# Minibinder mutants against cytotoxic T-lymphocyte protein 4

The target is cytotoxic T-lymphocyte protein 4 from Colubroidea.

Target sequence: MEVTQPAFMMVKISEAAHFECEIKNLGNAEDLTVTLFKEDNGSIEICASAFTRDGIILGHQKENHRCQVYPGHDWVNVTVLGLQSSDAGLYICQIERISPPPYYPVKGKGTQLFVIVSHREGKFHSELSKLMIVAEKSHDEL

Starting binder: SAERRERYIPVAIEIHDLAETDPERAREIFAQVTDPADITELFELLVRIYNAEPGKTAAEALQ

Predicted structure:
């Protein structure tokens, strides 16, 4: 079982970050968890949820109102709302196989989140988005 | 790291300046950077230029 996530993400202040965590080689896993960590002088739990391989959320809601979890078959979208400049940094998606045994945790390589606080228009703004695509392609090729 | 940042300040300024006049060249320069830590640093600098107050030069934004 492996997890992949986008290497880079750029989000406007006050908007949402959509962390798409792809799951590969699920095998016969039935119950899973997702946890999103922020690496900020240690690992900080941002959001966590349990779900089935069929995309059904298990258990009660967590008290973190900034976070929404949307599981699919081979992916989980973890959405963080209302971004601020202090939210910039490295985010790691963890997927845990809970059942059937054995227990098996995996982590993605991380998403570097950048927060845009300016509403400027122009060629540099449009090029910045294109450079994000170039950065993602380079990371995928190693 | 301070060394990585110092290395990429002039690169970020050049990419910013080229974005208006020769965006294909700006992308070519960016694409030559392949180490993930270097890509992260360069992109941090570009975002800082973008987030700077109106009227600042790219160099002033990165001071």
């Amino acid at each position: 079982m492996e997890v992949t996530q986008p290497a880079f993400m750029m989000v406007k202040i006050s908007e949402a970050a959509h962390f798409e965590c792809e799951i590969k080689n699920l095998g016969n896993a039935e119950d899973l968890t997702v946890t999103l960590f922020k690496e900020d002088n240690g690992s900080i739990e941002i959001c966590a949820s349990a779900f089935t391989r069929d995309g059904i959320i298990l258990g009660h809601q967590k008290e973190n109102h900034r976070c929404q979890v949307y599981p699919g078959h081979d992916w989980v979208n973890v959405t963080v709302l209302g971004l601020q400049s202090s939210d910039a940094g490295l985010y790691i998606c963890q997927i845990e196989r809970i059942s059937p045994p054995p227990y098996y945790p995996v982590k993605g390589k991380g998403t570097q989140l950048f927060v845009i606080v300016s509403h400027r228009e122009g060629k540099f703004h449009s090029e910045l988005s294109k450079l994000m695509i170039v950065a993602e392609k380079s990371h995928d090729e190693l | 790291s301070a060394e990585r940042r110092e290395r990429y300040i002039p690169v970020a300024i050049e990419i910013h300046d080229l974005a208006e006049t020769d965006p294909e060249r700006a992308r070519e320069i960016f694409a030559q950077v392949t180490d993930p830590a270097d890509i992260t640093e360069l992109f941090e600098l570009l975002v800082r230029i973008y987030n700077a107050e109106p009227g600042k030069t790219a160099a002033e934004a990165l001071q």

Every structure and outcome here is a computed prediction, and no affinity is measured.

## Beside target Glu127

A19R replaces an alanine in binder helix 1 that rests against target Phe124 and Glu127. In this mutant, predicted recognition of the target is intact. Arg19 keeps only the Phe124 contact and forms no salt bridge with Glu127, which may be why its charge adds nothing. The starting design remains the incumbent, the best design so far.

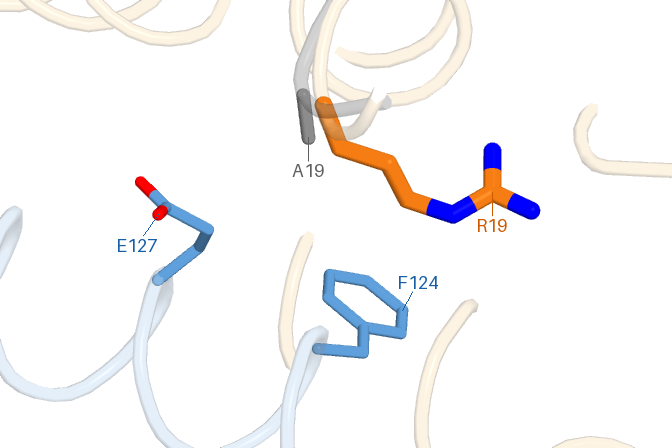
A19R near target Phe124 and Glu127, with the old side chain gray, the new one orange and target residues blue. Dashes in these pictures mark polar contacts in a single prediction; the discussion ignores those that don't recur across predictions.

P23N changes a proline in binder helix 2 that lies against target Glu127. The mutation leaves the binder about as potent as the incumbent in the prediction. Asn23 only grazes Glu127, suggesting that this contact matters little. The incumbent stays.

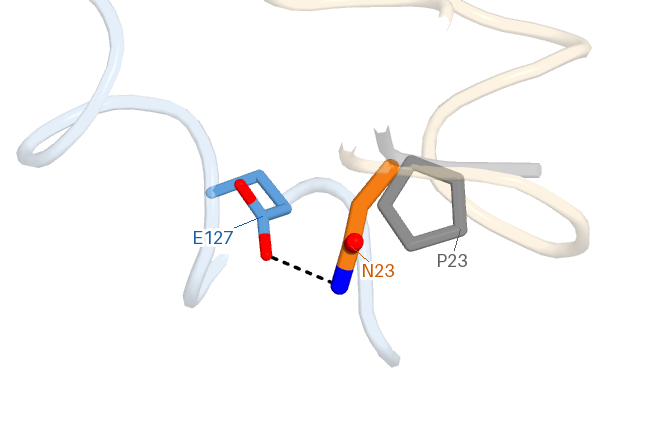
P23N beside target Glu127.

## The end of binder helix 3

Y50L replaces a tyrosine that contacts target Ile116, Ser118, Arg120, Phe124, His125 and Leu128 and hydrogen-bonds with Arg120. The binder carrying it far outperforms the incumbent in predicted binding. Leu50 touches only Ile116, Phe124 and His125, and the hydrogen bonds are gone. The shorter reach does not itself explain the gain, but a compact hydrophobic side chain may fit this site more comfortably than a bulky ring with a hydroxyl. This mutant becomes the incumbent.

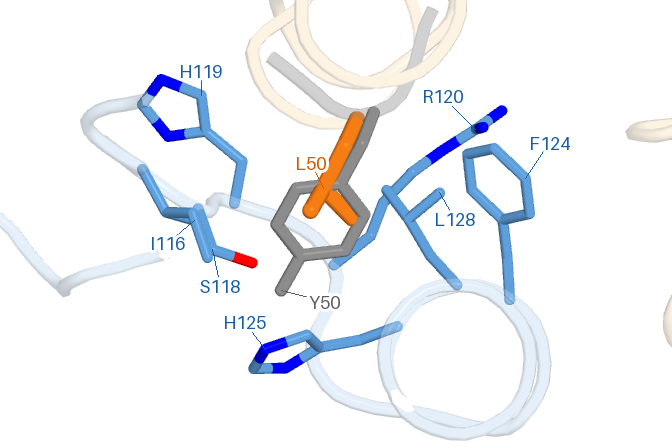
Y50L among target Ile116, Arg120, Phe124, His125 and Leu128.

L50P replaces that leucine, on target Ile116, Phe124 and His125, while P54A changes a binder loop residue with no stable target contact. With both mutations, binding is expected to fall sharply relative to the incumbent. The binder shifts position, Pro50 retains only Phe124, and Ala54 brushes target Arg120. Proline lacks a backbone NH and may distort helix 3, although the two effects are not separated. Neither mutation is kept.

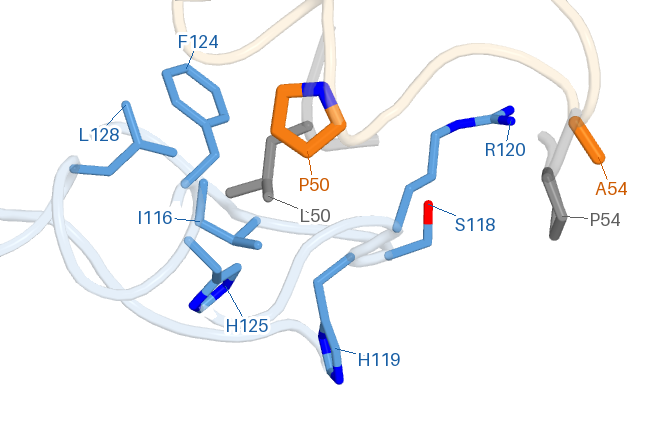
L50P and P54A near target Ile116, Arg120, Phe124 and His125.

## Across the target's strands and helix

The next mutant combines F30L, I39L and N51W. Binder Phe30 lies on target Leu131 and Ala135, and Ile39 on target Phe8. Binder Asn51 contacts target Ile116 and Val117 and hydrogen-bonds to the backbone of Val115 and Val117. Swapped into the incumbent, these mutations severely impair modelled binding.

Leu30 loses Ala135, while Leu39 adds target His139. Trp51 spreads over target Ser85 and Val115 through Val117, but its hydrogen bonding is confined to Val115. Extra contact area may be a poor substitute for the asparagine amide, though no single mutation can be blamed. All are discarded.

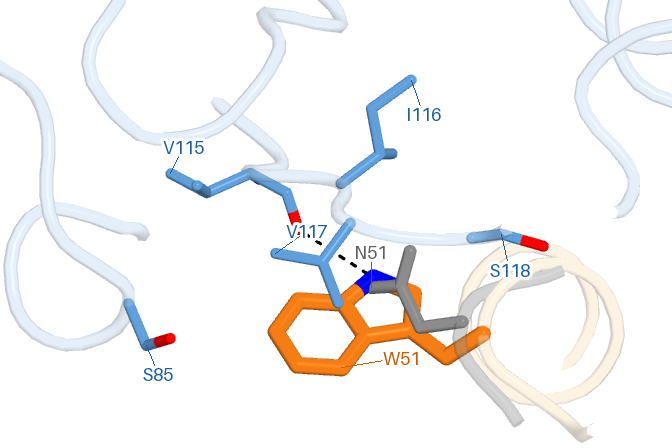
N51W beside target Ser85, Val115, Ile116 and Val117.

T40V changes a threonine in binder helix 3 that sits against target Gln112. The mutant is predicted to bind about as well as the incumbent. Valine has nearly the same shape and keeps the contact, so the hydroxyl appears dispensable. The incumbent is unchanged.

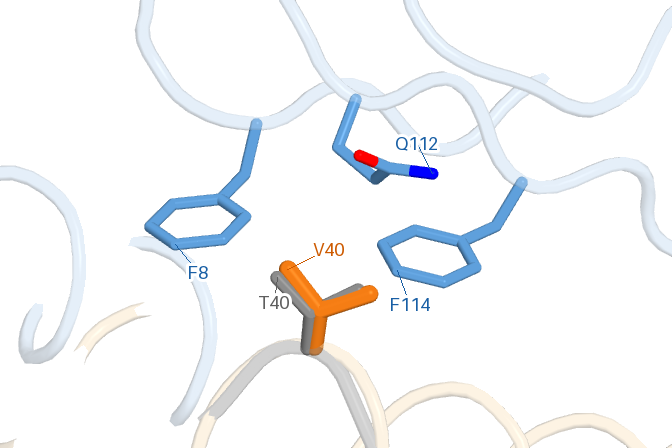
T40V near target Phe8, Gln112 and Phe114.

R27K replaces an arginine in binder helix 2 that forms a salt bridge with target Glu127, touches Leu131 and lies near the like-charged Lys130. Computed recognition of the target is essentially the same in this mutant. Lys27 retains only Leu131. The salt bridge may be worth little, or relief from Lys130 may offset its loss. Arg27 is retained.

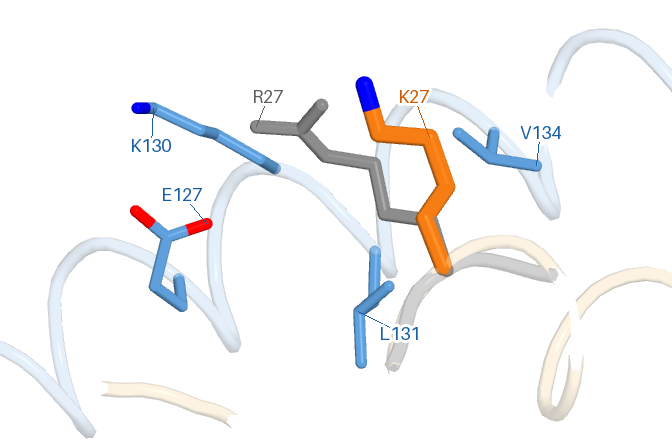
R27K near target Glu127, Lys130 and Leu131.

F30M and N51V alter the binder's ring on target Leu131 and Ala135 and its amide bonded to the backbone of target Val115 and Val117. Together they are predicted to make the binder far less potent than the incumbent. Met30 keeps both contacts and adds target Val134, whereas Val51 touches only target Ile116. A valine side chain cannot hydrogen-bond, making position 51 the likelier cause, though it is not tested alone. The pair is dropped.

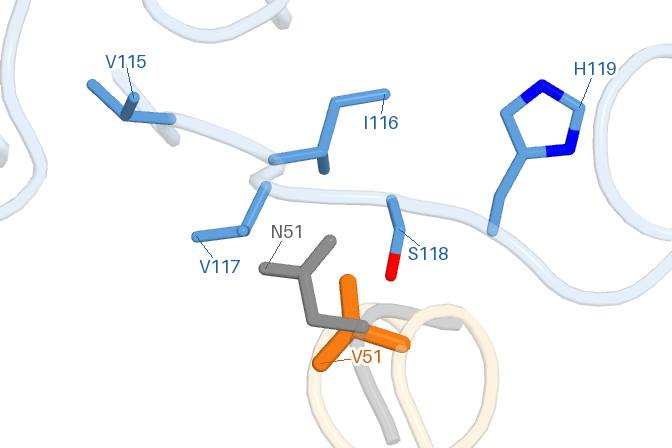
N51V beside target Val115, Ile116 and Val117.

F30W accompanies F43L in the next mutant. Binder Phe30 covers target Leu131 and Ala135, while Phe43, in helix 3, reaches target Phe8, Phe114, Leu128, Leu131, Met132 and Ala135. This binder underperforms the incumbent in predicted binding. Trp30 preserves its contacts, but Leu43 loses Leu128, Leu131 and Ala135. Leucine may be too small to span the hydrophobic pocket between the target's strands and helix, although Trp30 could also contribute. Both phenylalanines stay.

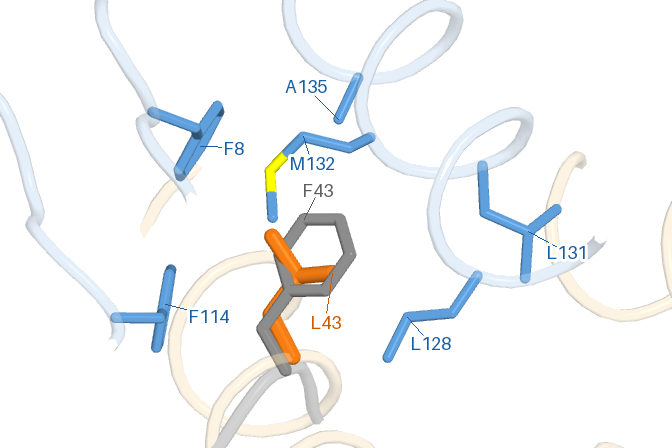
F43L among target Phe8, Phe114, Leu128, Leu131, Met132 and Ala135.

R27L, V47M and N51Y replace, respectively, the binder's salt-bridge partner for target Glu127, a valine on target Phe114, and the amide bonded to target Val115 and Val117. Binding is expected to decrease greatly relative to the incumbent. The mutant cannot be placed reliably on the target, so its contacts offer no explanation. Crowding by the larger residues at 47 and 51 is one possibility. None is carried forward.

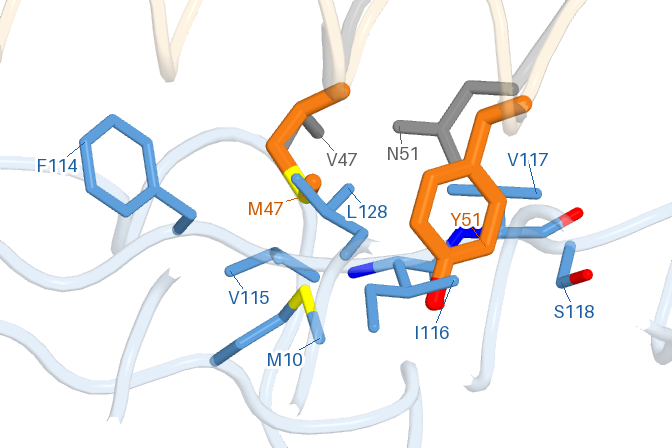
N51Y and V47M, laid onto the earlier design's pose, near target Phe114, Val115, Ile116 and Val117.

L50S returns to the binder leucine that touches target Ile116, Phe124 and His125. Introduced alone, it strongly impairs predicted binding. Ser50 keeps Phe124 and hydrogen-bonds to His125 but loses Ile116, and binder Phe43 loses target Phe8 and Ala135. With the tyrosine result, this suggests that the site favors a medium-sized nonpolar side chain over hydrogen bonding. Leu50 remains.

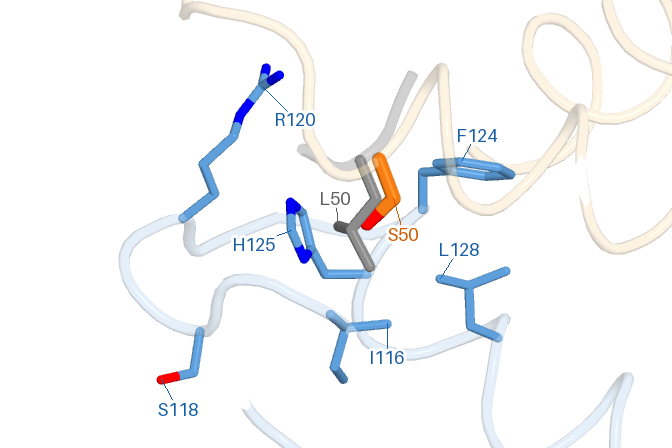
L50S near target Ile116, Phe124 and His125.

F30L, F43V and N51A shorten the binder side chains on target Leu131 and Ala135, in the pocket by target Phe114, and along the backbone of target Val115 and Val117. The mutant is expected to bind far less tightly than the incumbent. No dependable bound arrangement emerges. Losing hydrophobic bulk and hydrogen bonds together is a plausible cause, but the shares are unknown. The incumbent holds.

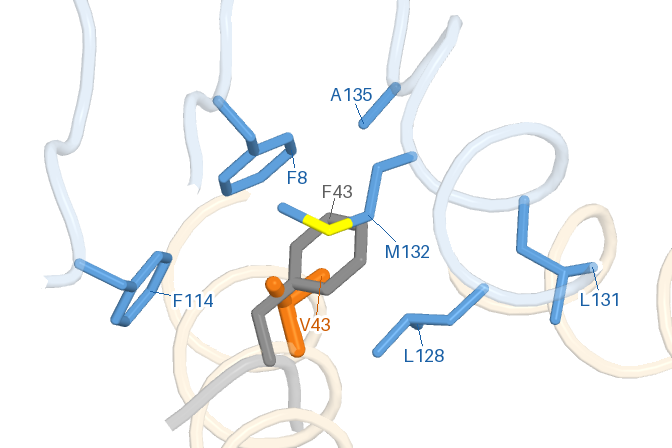
F43V among target Phe8, Phe114, Leu128, Leu131 and Met132.

The next mutant carries F30E, E44D and L46V. Binder Phe30 contacts target Leu131 and Ala135, Glu44 contacts target Phe114, and Leu46 contacts target Phe124 and Leu128. Predicted recognition is much poorer, and the binder's placement is again uncertain. A carboxylate probably suits the nonpolar surface at Leu131 badly, and aspartate and valine are shorter and weaker helix formers than the residues they replace. The mutations cannot be judged separately, and none is adopted.

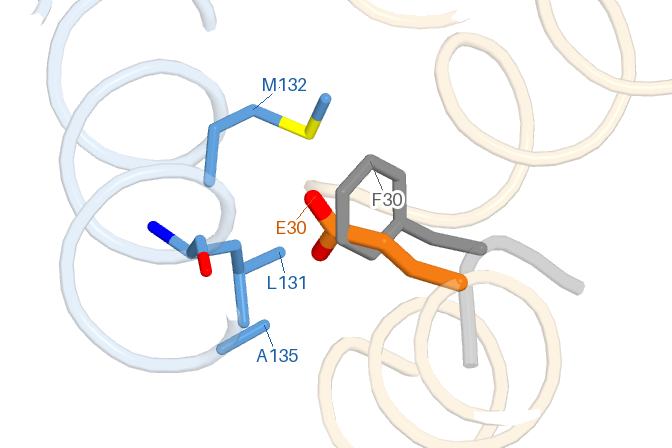
F30E beside target Leu131, Met132 and Ala135.

## Binder helix 1 and the interface margins

H16P and A19F change helix 1, where binder His16 touches target Phe124 and Ala19 touches Phe124 and Glu127. They come with T40V, at the contact with target Gln112. The combination is predicted to make the binder more potent than the incumbent.

Pro16 and Val40 keep their predecessors' contacts, while Phe19 holds Phe124 and Glu127 and extends to target Leu131. Binder Phe30 loses target Ala135, and Leu50 loses target His125. Since T40V alone is neutral, the gain probably arises in helix 1. An aromatic ring could cover the target helix's nonpolar face better than alanine or arginine, but Pro16 may contribute too. All three mutations enter the new incumbent.

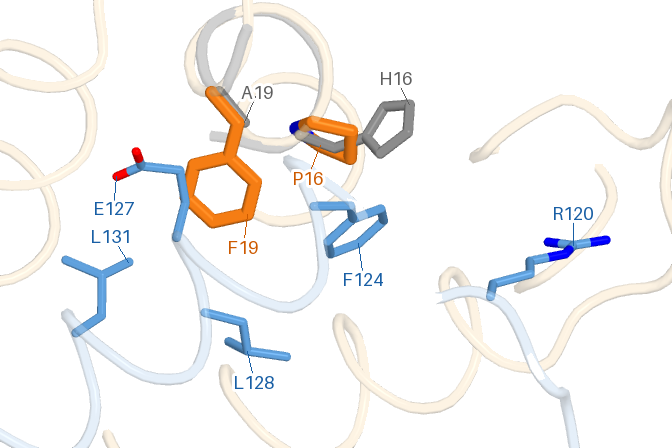
A19F and H16P near target Phe124, Glu127, Leu128 and Leu131.

E44R and R48E exchange charges one turn apart on binder helix 3, where Glu44 lies against target Phe114 and Arg48 has no lasting target contact. This binder outperforms the incumbent in modelled binding. Arg44 only skims target Gln112 and Phe114, and Glu48 still makes no stable contact, so the contacts do not account for the gain. The pair is carried forward.

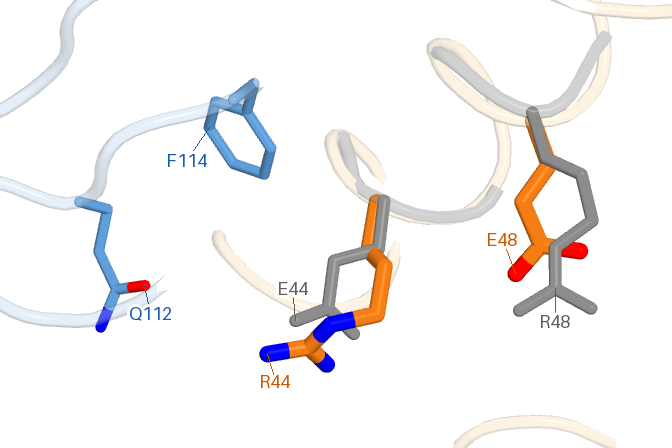
E44R and R48E near target Gln112 and Phe114.

P16M replaces the binder proline on target Phe124, and T34H changes a binder loop residue that grazes target His139. With these mutations, binding is expected to drop steeply relative to the incumbent. Met16 still touches Phe124, and His34 brushes target Leu142. Binder Phe30 gains target Val134 and Ala135, but Phe19 loses target Leu128 and Phe43 loses target Phe8 and Ala135. The hydrophobic core may be seated less well, through either mutation or both. Neither is kept.

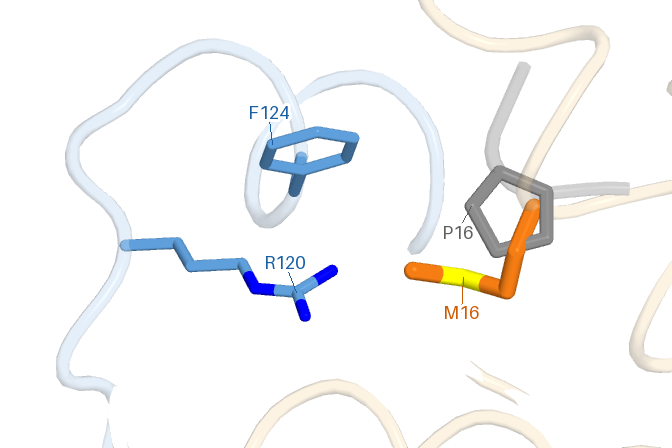
P16M beside target Arg120 and Phe124.

## The assembled interface

The best design carries H16P, A19F, T40V, E44R, R48E and Y50L. It is predicted to bind far better than the starting design, with a confidently modelled interface.

Final binder: SAERRERYIPVAIEIPDLFETDPERAREIFAQVTDPADIVELFRLLVEILNAEPGKTAAEALQ

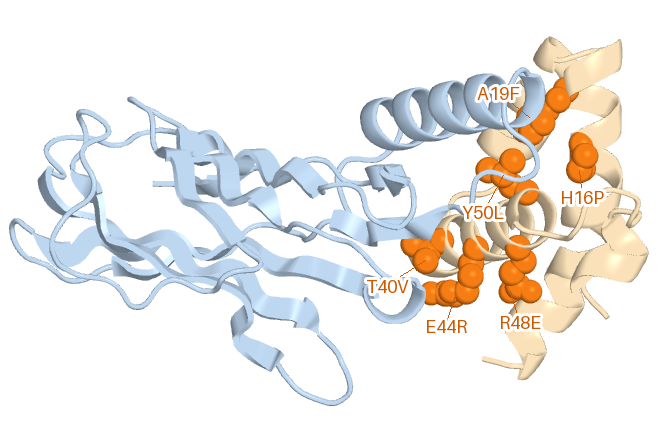
The final complex, with the target pale blue, the binder pale orange and the side chains that differ from the start as orange spheres.

The predictions favor a well-fitted hydrophobic core. The clearest preference is for leucine at binder position 50, against target Ile116 and Phe124, where both tyrosine and serine fare far worse. Evidence from combined mutations supports a large aromatic residue at 43, in the pocket around target Phe114, Leu128 and Met132. It also supports phenylalanine at 19 and 30 along the target helix, and asparagine at 51 to bond with the backbone of target Val115 and Val117. Binder Leu46 and Val47 complete the nonpolar surface.

Binder positions 23, 27 and 40 tolerate the single mutations tried. Pro16 and the Arg44 and Glu48 pair belong to the favored design, though their individual roles are unresolved. The predictions argue against shrinking the binder's core side chains, placing charge at 30 or proline at 50, and giving up the amide at 51.